The surface this nanobody covers runs from a strand near the target's N terminus, through a short loop and across neighbouring helices, mixing hydrophobic side chains with charged ones. The target is a RelE/ParE family toxin from a Campylobacterales toxin-antitoxin system. Every structure and binding outcome here is computed, not measured.

Target sequence: MWSIDFVNQKAVDEFLGIPKNIRSRLTHIFELLKIQGNQLGEPHTKSLQDGFFEIRAKSSEGIARSIYCYQKGKQILILISVVKKKDKLPKSIMQIAKYRLKEFENGNN

Starting nanobody: QLQLVESGGGLVQAGGSMRLSCAASRNILLITVGWHRQAPGKQRELVAKIFLSYPSYADSVKGRFTISRDNTKNTVYLQMNSLKVEDTAVYYCAATDSRTDETYWGQGTQVTVSS

Predicted complex (target, then binder):
Amino acid sequence: MWSIDFVNQKAVDEFLGIPKNIRSRLTHIFELLKIQGNQLGEPHTKSLQDGFFEIRAKSSEGIARSIYCYQKGKQILILISVVKKKDKLPKSIMQIAKYRLKEFENGNN
Amino acid sequence: QLQLVESGGGLVQAGGSMRLSCAASRNILLITVGWHRQAPGKQRELVAKIFLSYPSYADSVKGRFTISRDNTKNTVYLQMNSLKVEDTAVYYCAATDSRTDETYWGQGTQVTVSS
């Protein structure tokens, strides 16, 4: 079974601030990831570039997206979560995710 | 349905330490668990909470209290050091499920700090 955590407090706050119905769907996919890890794929997760992955959860309140990566020791690390009504992921979100991962890897050892 | 049982309260001298435990009836991994307290005649206030590895504290207890969790026992702890008379209260464990925003409360445990 895989472990799941968030890269920093801001990532936690983003997730907990997602509207309840979307957050519930996103949480279900987190639980599938804990069980299946890197074997989980479409339609729940999508591979992006450079070892990043996307979770999409949709409801009447909008679309939530979480960007995550895999870490050593069967860890899933959630980097950022956003709610958009549009389908496309803004480039600034990937920039933030990359920055947070770099901070995590450089600063915490 | 989630049930919470607090333990560890009692009487302690000022400057002393005490650890509270909150045992949950099921897995708490994606659940925010926290401690609130209510002194006589005052409103219930958040003391500390934890989600996964991320604790948060009220200003009045920072540096003195530490919240932690043991997921293998479905238990959250509040280590209280350097206790003051003003920490005297009934302490309640609360758990909020991230999926539903439902909050479940324990029955509370009395902490009395004597001078």
């Amino acid at each position: 079974m895989w472990s799941i955590d968030f890269v920093n407090q801001k990532a936690v706050d983003e997730f907990l601030g997602i509207p309840k119905n979307i957050r519930s769907r996103l949480t279900h996919i987190f639980e599938l990831l804990k069980i299946q890890g890197n074997q989980l794929g479409e339609p729940h997760t999508k591979s992006l570039q450079d070892g990043f992955f996307e979770i999409r959860a949709k409801s009447s309140e909008g679309i939530a997206r979480s960007i995550y990566c895999y870490q050593k020791g069967k860890q899933i690390l959630i980097l950022i979560s956003v709610v958009k009504k549009k389908d496309k992921l803004p480039k600034s979100i990937m920039q933030i995710a990359k920055y947070r991962l770099k901070e995590f890897e450089n600063g915490n050892n | 349905q989630l049930q919470l049982v607090e333990s560890g309260g009692g009487l302690v001298q000022a400057g002393g330490s005490m650890r509270l435990s909150c045992a949950a009836s099921r897995n708490i991994l994606l659940i925010t668990v926290g401690w609130h307290r209510q002194a006589p005649g005052k409103q219930r206030e958040l003391v500390a909470k934890i989600f996964l590895s991320y604790p948060s504290y009220a200003d009045s207890v920072k540096g003195r209290f530490t919240i932690s969790r043991d997921n293998t026992k479905n238990t959250v702890y509040l280590q209280m050091n350097s206790l003051k008379v003003e920490d005297t209260a009934v302490y309640y464990c609360a758990a909020t499920d991230s999926r539903t925003d439902e909050t479940y409360w324990g029955q509370g445990t009395q902490v009395t700090v004597s001078s």

Residues are numbered sequentially along each chain, without an antibody numbering scheme. Each round makes substitutions in the best binder so far, called the reference, and compares the result with it.

## Round 1: CDR3

Is p.Asp101Trp an upgrade over the starting design?

Prediction: No, it's a large downgrade. Binder Asp101 rests against target Lys20 and forms a salt bridge with target Arg23. With tryptophan, no reliable binding pose emerges, plausibly because a bulky, neutral ring cannot replace that charge pairing.

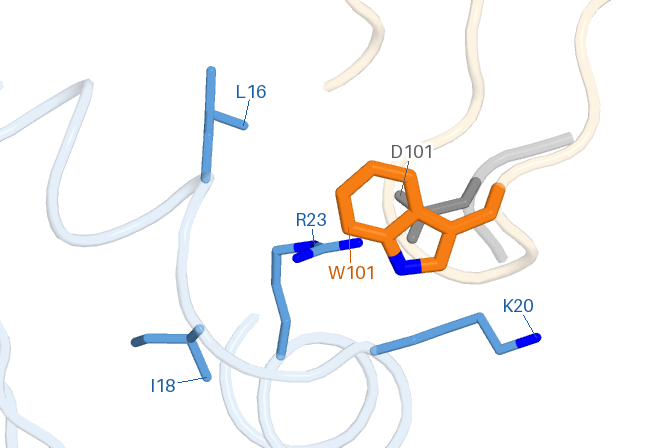
p.Asp101Trp overlaid on the reference pose, with the old side chain gray, the new one orange and target residues, including Lys20 and Arg23, blue. Throughout, dashed lines are the polar contacts of just the one model drawn; the text counts only contacts that most of the models share.

## Round 2: CDR2 and CDR3

True or false: would p.Leu52Arg/p.Tyr54Ser/p.Arg99Gln boost affinity?

Prediction: False; expected affinity drops sharply. In the reference, Leu52 touches target Asp5 and Phe6, Arg99 touches target Ser24 and Thr27, and Tyr54 hydrogen-bonds to the target backbone from Phe6 to Asn8. The variant cannot be placed with confidence, and no single substitution can be blamed.

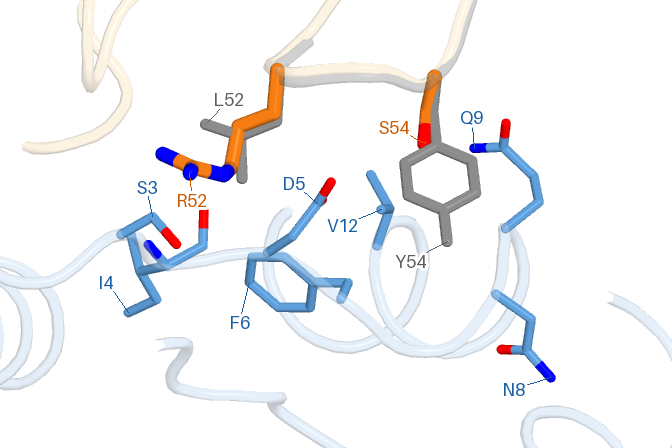
p.Tyr54Ser and p.Leu52Arg overlaid on the reference pose, near target Asp5, Phe6 and Asn8.

## Round 3: CDR2

Does p.Phe51Ile/p.Ser53Pro/p.Tyr54Pro favour or disfavour binding?

Prediction: It strongly disfavours modelled binding. Binder Phe51 sits in a hydrophobic patch of target Phe6, Val12, Phe15 and Leu16, while binder Ser53 hydrogen-bonds to target Asp5. The variant's pose is uncertain. It loses two aromatic rings, and the prolines may also distort the loop.

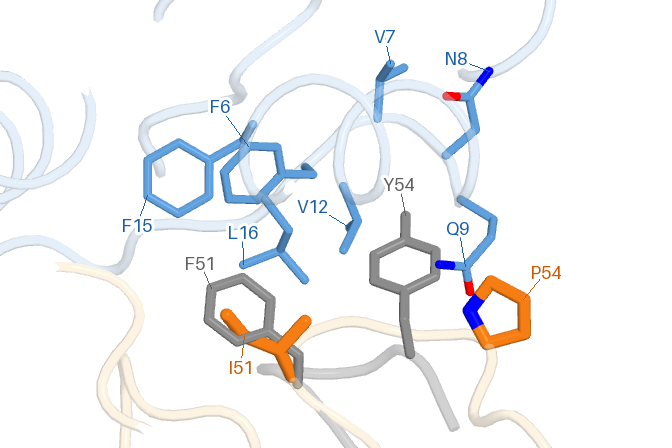
p.Tyr54Pro and p.Phe51Ile overlaid on the reference pose, near target Phe6, Val12 and Phe15.

## Round 4: CDR2 and CDR3

Is the nanobody a worse binder after p.Leu52Arg/p.Arg99Tyr/p.Asp101Gly?

Prediction: Yes, it is expected to bind far worse. There is no dependable pose to inspect. Glycine cannot keep the salt bridge to target Arg23, though the changes facing target Asp5 and Thr27 could matter too.

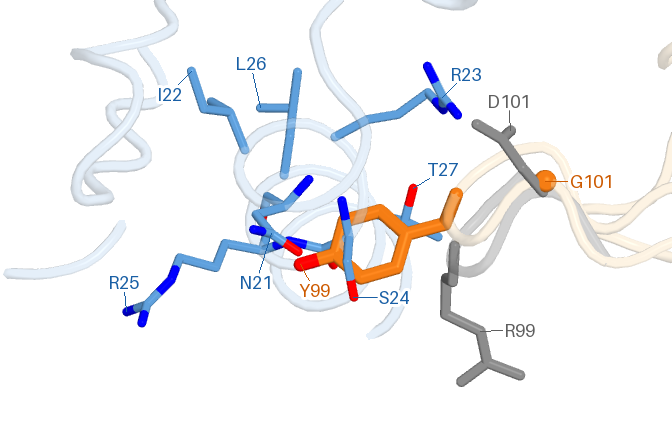
p.Arg99Tyr and p.Asp101Gly overlaid on the reference pose, near target Arg23, Ser24 and Thr27.

## Round 5: All three loops

Does p.Leu29Ile/p.Tyr54Phe/p.Ser98Gly outperform the reference?

Prediction: No, it underperforms badly. Binder Leu29 lies against target Lys34, and binder Ser98 against target Phe15, but the variant finds no convincing pose. Even modest changes can be costly: phenylalanine lacks tyrosine's hydrogen-bonding hydroxyl, and glycine may loosen CDR3.

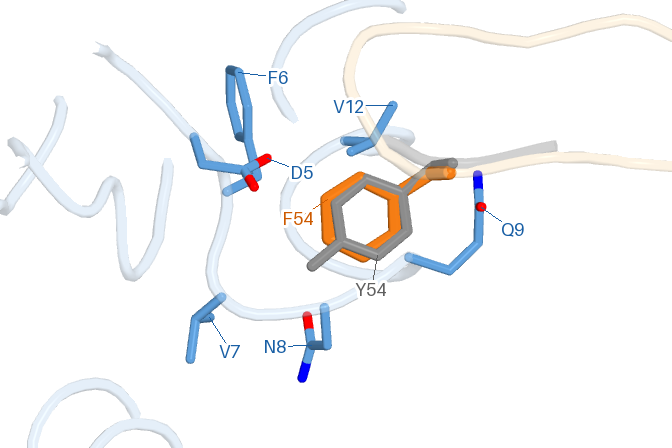
p.Tyr54Phe beside target Phe6, Val7 and Asn8.

## Round 6: CDR3

Is p.Arg99Asn an upgrade over the reference?

Prediction: No, it's a steep downgrade. Like arginine, asparagine contacts target Ser24 and Thr27, and it even adds a hydrogen bond to the latter. These contacts do not explain the loss.

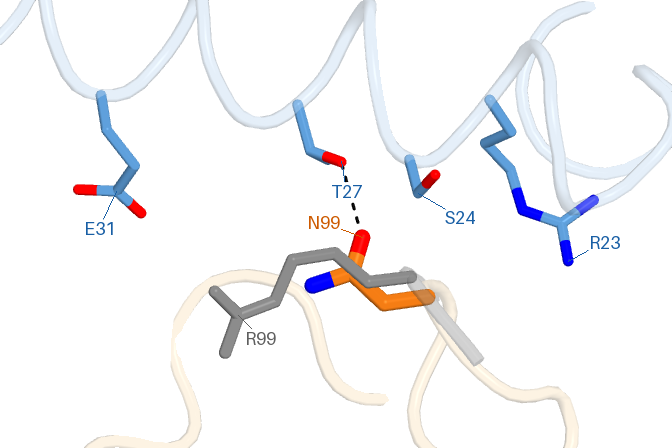
p.Arg99Asn beside target Ser24 and Thr27.

## Round 7: CDR2 and CDR3

True or false: would p.Ser53Tyr/p.Arg99Ser/p.Thr100Asp raise affinity?

Prediction: False; computed affinity falls a long way. Binder Thr100 only grazes target Lys20, but the other two substitutions replace a hydrogen-bond partner of target Asp5 and shorten the side chain lying on target Ser24 and Thr27. Without a trustworthy new pose, the cause stays open.

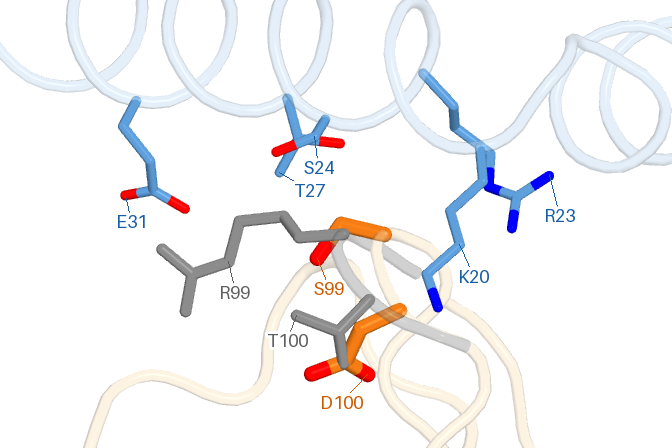
p.Arg99Ser and p.Thr100Asp beside target Lys20, Ser24 and Thr27.

## Round 8: CDR2

Does p.Leu52Ala favour or disfavour binding?

Prediction: It favours modelled binding, and the variant becomes the reference. Leucine touches target Asp5 and Phe6, whereas alanine keeps only the Phe6 contact. A smaller side chain may let CDR2 settle more comfortably against the target's strand.

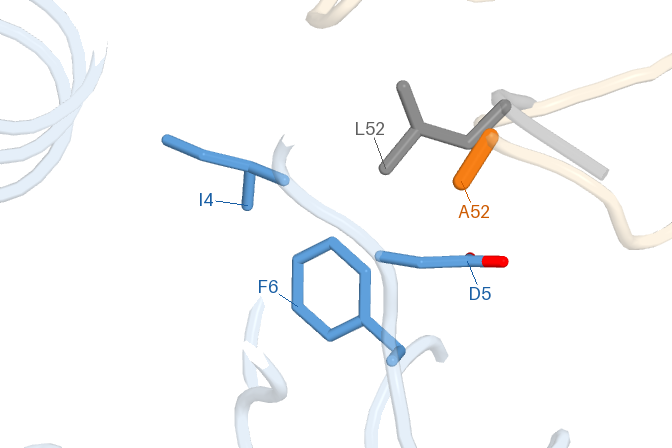
p.Leu52Ala beside target Ile4, Asp5 and Phe6.

## Round 9: CDR1

Is the nanobody a worse binder after p.Leu29Asp?

Prediction: No, it is expected to bind better. In the current reference, Leu29 leans on target Ile4. Aspartate instead meets target Lys34 and forms a salt bridge, the likely source of the gain. Binder Asp29 is carried forward alongside Ala52.

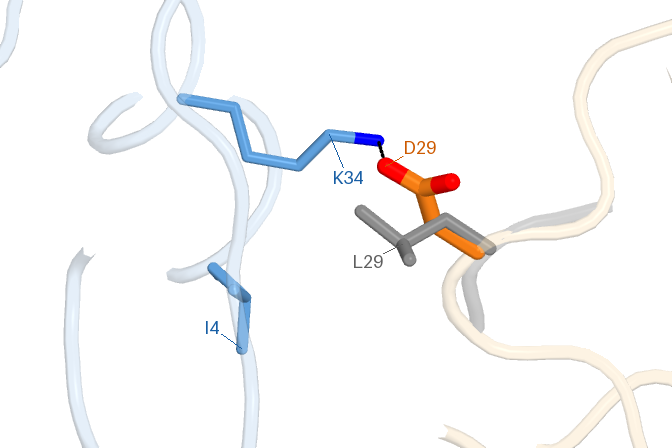
p.Leu29Asp beside target Ile4 and Lys34.

## Round 10: CDR2

Does p.Ala52Arg outperform the reference?

Prediction: No, it falls far short. Locally, arginine looks attractive: it keeps the contact with target Phe6, forms a salt bridge with target Asp5 and hydrogen-bonds to the backbone of target Ile4.

Elsewhere, however, binder Asp29 and Leu30 lose their packing against target Lys34 and Phe30 respectively, and binder Ser53 loses a hydrogen bond to target Asp5. Making room for the long side chain seems to disturb the wider interface.

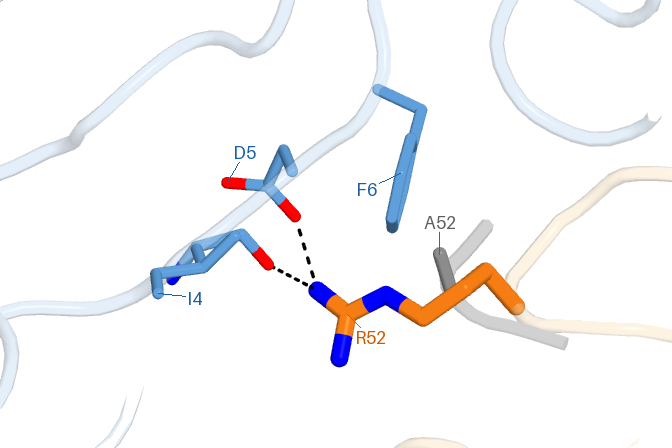
p.Ala52Arg beside target Ile4, Asp5 and Phe6.

## Round 11: CDR2

Is p.Ala52Val an upgrade over the reference?

Prediction: No, it's a sideways move, so alanine stays. Valine touches target Asp5 as well as Phe6, with no clear benefit. Given the leucine and arginine results, this position appears to prefer compact side chains.

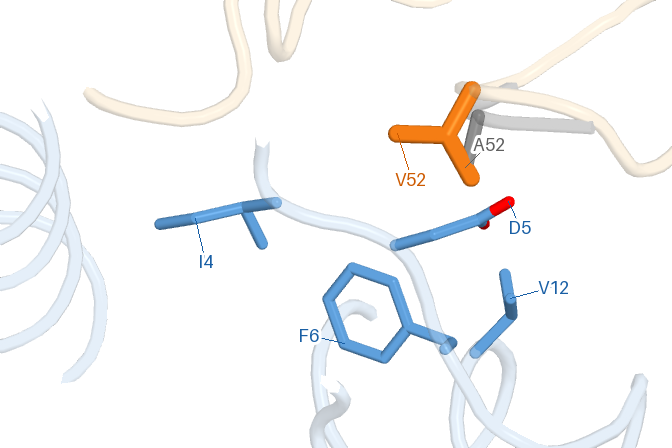
p.Ala52Val beside target Asp5 and Phe6.

## Round 12: CDR1 and CDR2

True or false: would p.Leu30Ile/p.Phe51Ser/p.Ser53Lys boost affinity?

Prediction: False; expected affinity plunges. All three new residues merely brush the target. Binder position 30 gives up close packing with target Phe6, Thr27, Phe30 and Glu31, position 51 no longer fills the hydrophobic patch, and position 53 loses its hydrogen bonds to target Asp5. Each loss could contribute.

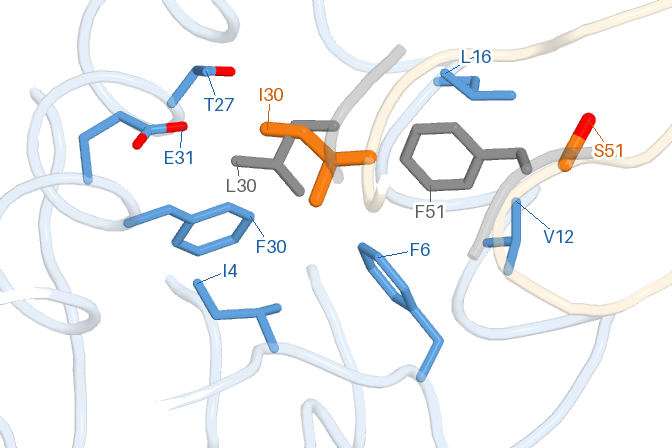
p.Leu30Ile and p.Phe51Ser beside target Phe6, Val12, Thr27 and Phe30.

## Round 13: All three loops

Does p.Ile31Phe/p.Tyr54His/p.Ser98Ala favour or disfavour binding?

Prediction: It favours modelled binding, and all three substitutions join the reference. Binder position 31 has no consistent target contact before or after. Binder Ala98, like serine, touches target Phe15 and hydrogen-bonds through its own backbone to target Arg23.

Binder His54 still lies against target Phe6, Asn8 and Val12, but keeps only the backbone hydrogen bond to Phe6. Nearby, binder Ala52 gains a contact with target Asp5. None of this clearly accounts for the improvement.

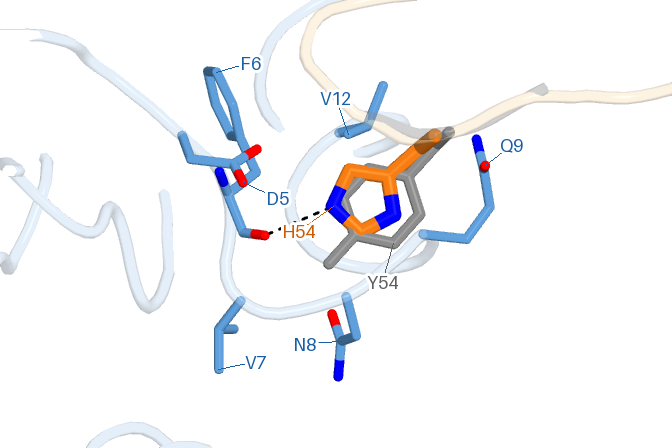
p.Tyr54His beside target Phe6, Asn8 and Val12.

## Round 14: CDR1 and CDR2

Is the nanobody a worse binder after p.Asp29Glu/p.Thr32Trp/p.Phe51Tyr?

Prediction: Yes, computed binding is much worse. Glutamate keeps the salt bridge to target Lys34 but not the packing, tryptophan presses on target Leu16 where threonine hardly reaches, and tyrosine covers the same patch as phenylalanine.

Binder Arg99 gains a salt bridge to target Glu31, yet binder Asn27 loses its hydrogen bond to target Lys34, and binder Ala98 its packing with target Phe15. Together, the three larger side chains may shift the fit.

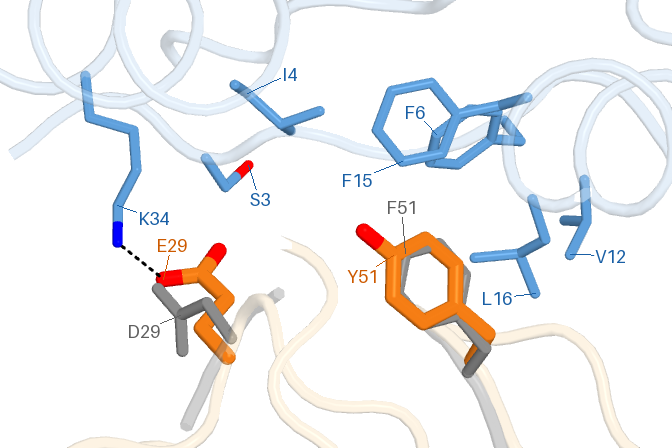
p.Phe51Tyr and p.Asp29Glu beside target Phe6, Phe15, Leu16 and Lys34.

## Round 15: CDR2

Does p.His54Tyr outperform the reference?

Prediction: No, performance is on par, and histidine stays. Tyrosine restores hydrogen bonds to the backbone of target Val7 and Asn8 and contact with target Gln9, while binder Ala52 loses touch with target Asp5. The tie suggests that round 13's gain owes more to binder Phe31, Ala98 or both.

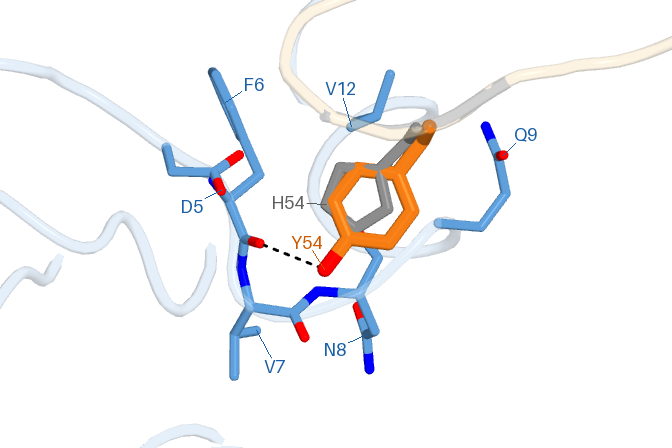
p.His54Tyr beside target Phe6, Val7, Asn8 and Gln9.

## Round 16: All three loops

Is p.Leu30Glu/p.His54Ile/p.Asp101Trp an upgrade over the reference?

Prediction: No, it's a major downgrade. With no credible pose, only the old contacts offer clues. Glutamate would bring negative charge near target Phe30 and Glu31, isoleucine's side chain cannot hydrogen-bond to target Phe6, and the tryptophan is damaging by itself in round 1.

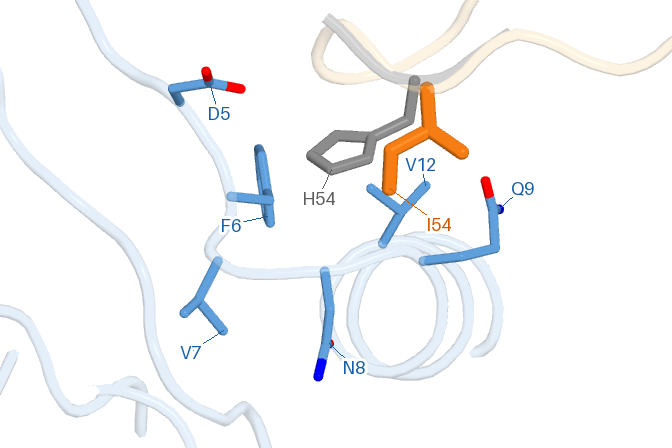
p.His54Ile overlaid on the reference pose, near target Phe6, Asn8 and Val12.

## What this target wants

The best design is p.Leu29Asp/p.Ile31Phe/p.Leu52Ala/p.Tyr54His/p.Ser98Ala. It has a confidently modelled interface and is predicted to bind far better than the starting nanobody.

Final sequence: QLQLVESGGGLVQAGGSMRLSCAASRNIDLFTVGWHRQAPGKQRELVAKIFASHPSYADSVKGRFTISRDNTKNTVYLQMNSLKVEDTAVYYCAATDARTDETYWGQGTQVTVSS

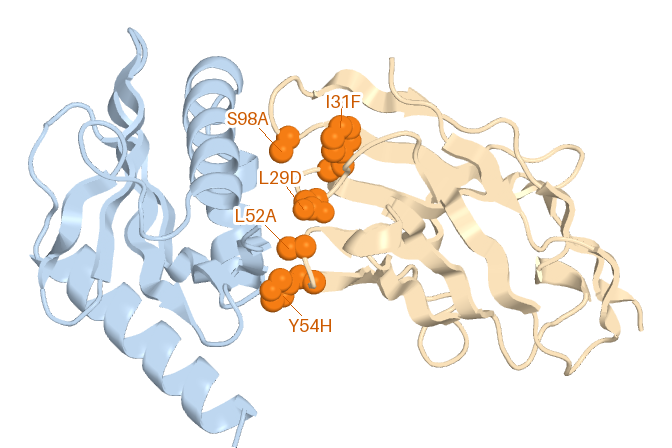
The final complex, with the target pale blue, the binder pale orange and side chains that differ from the start as orange spheres.

The predictions favour a hydrophobic centre flanked by charge pairs. Binder Phe51 covers target Phe6, Val12, Phe15 and Leu16, and binder Leu30 lies on the helix around target Phe30, though neither position is tested alone. Aspartates at binder positions 29 and 101 pair with target Lys34 and Arg23 respectively.

Along the target's strand and loop, the favoured binder has a compact alanine or valine at 52, a hydrogen-bonding serine at 53, and a polar ring, histidine or tyrosine, at 54. Against the helices, it has a small residue at 98 and keeps arginine at 99.

The clearest things to avoid are arginine at binder position 52, asparagine at 99 and tryptophan at 101, each predicted to be very costly alone. The first two add polar contacts and still lose, so judge any new contact by how the whole interface fares.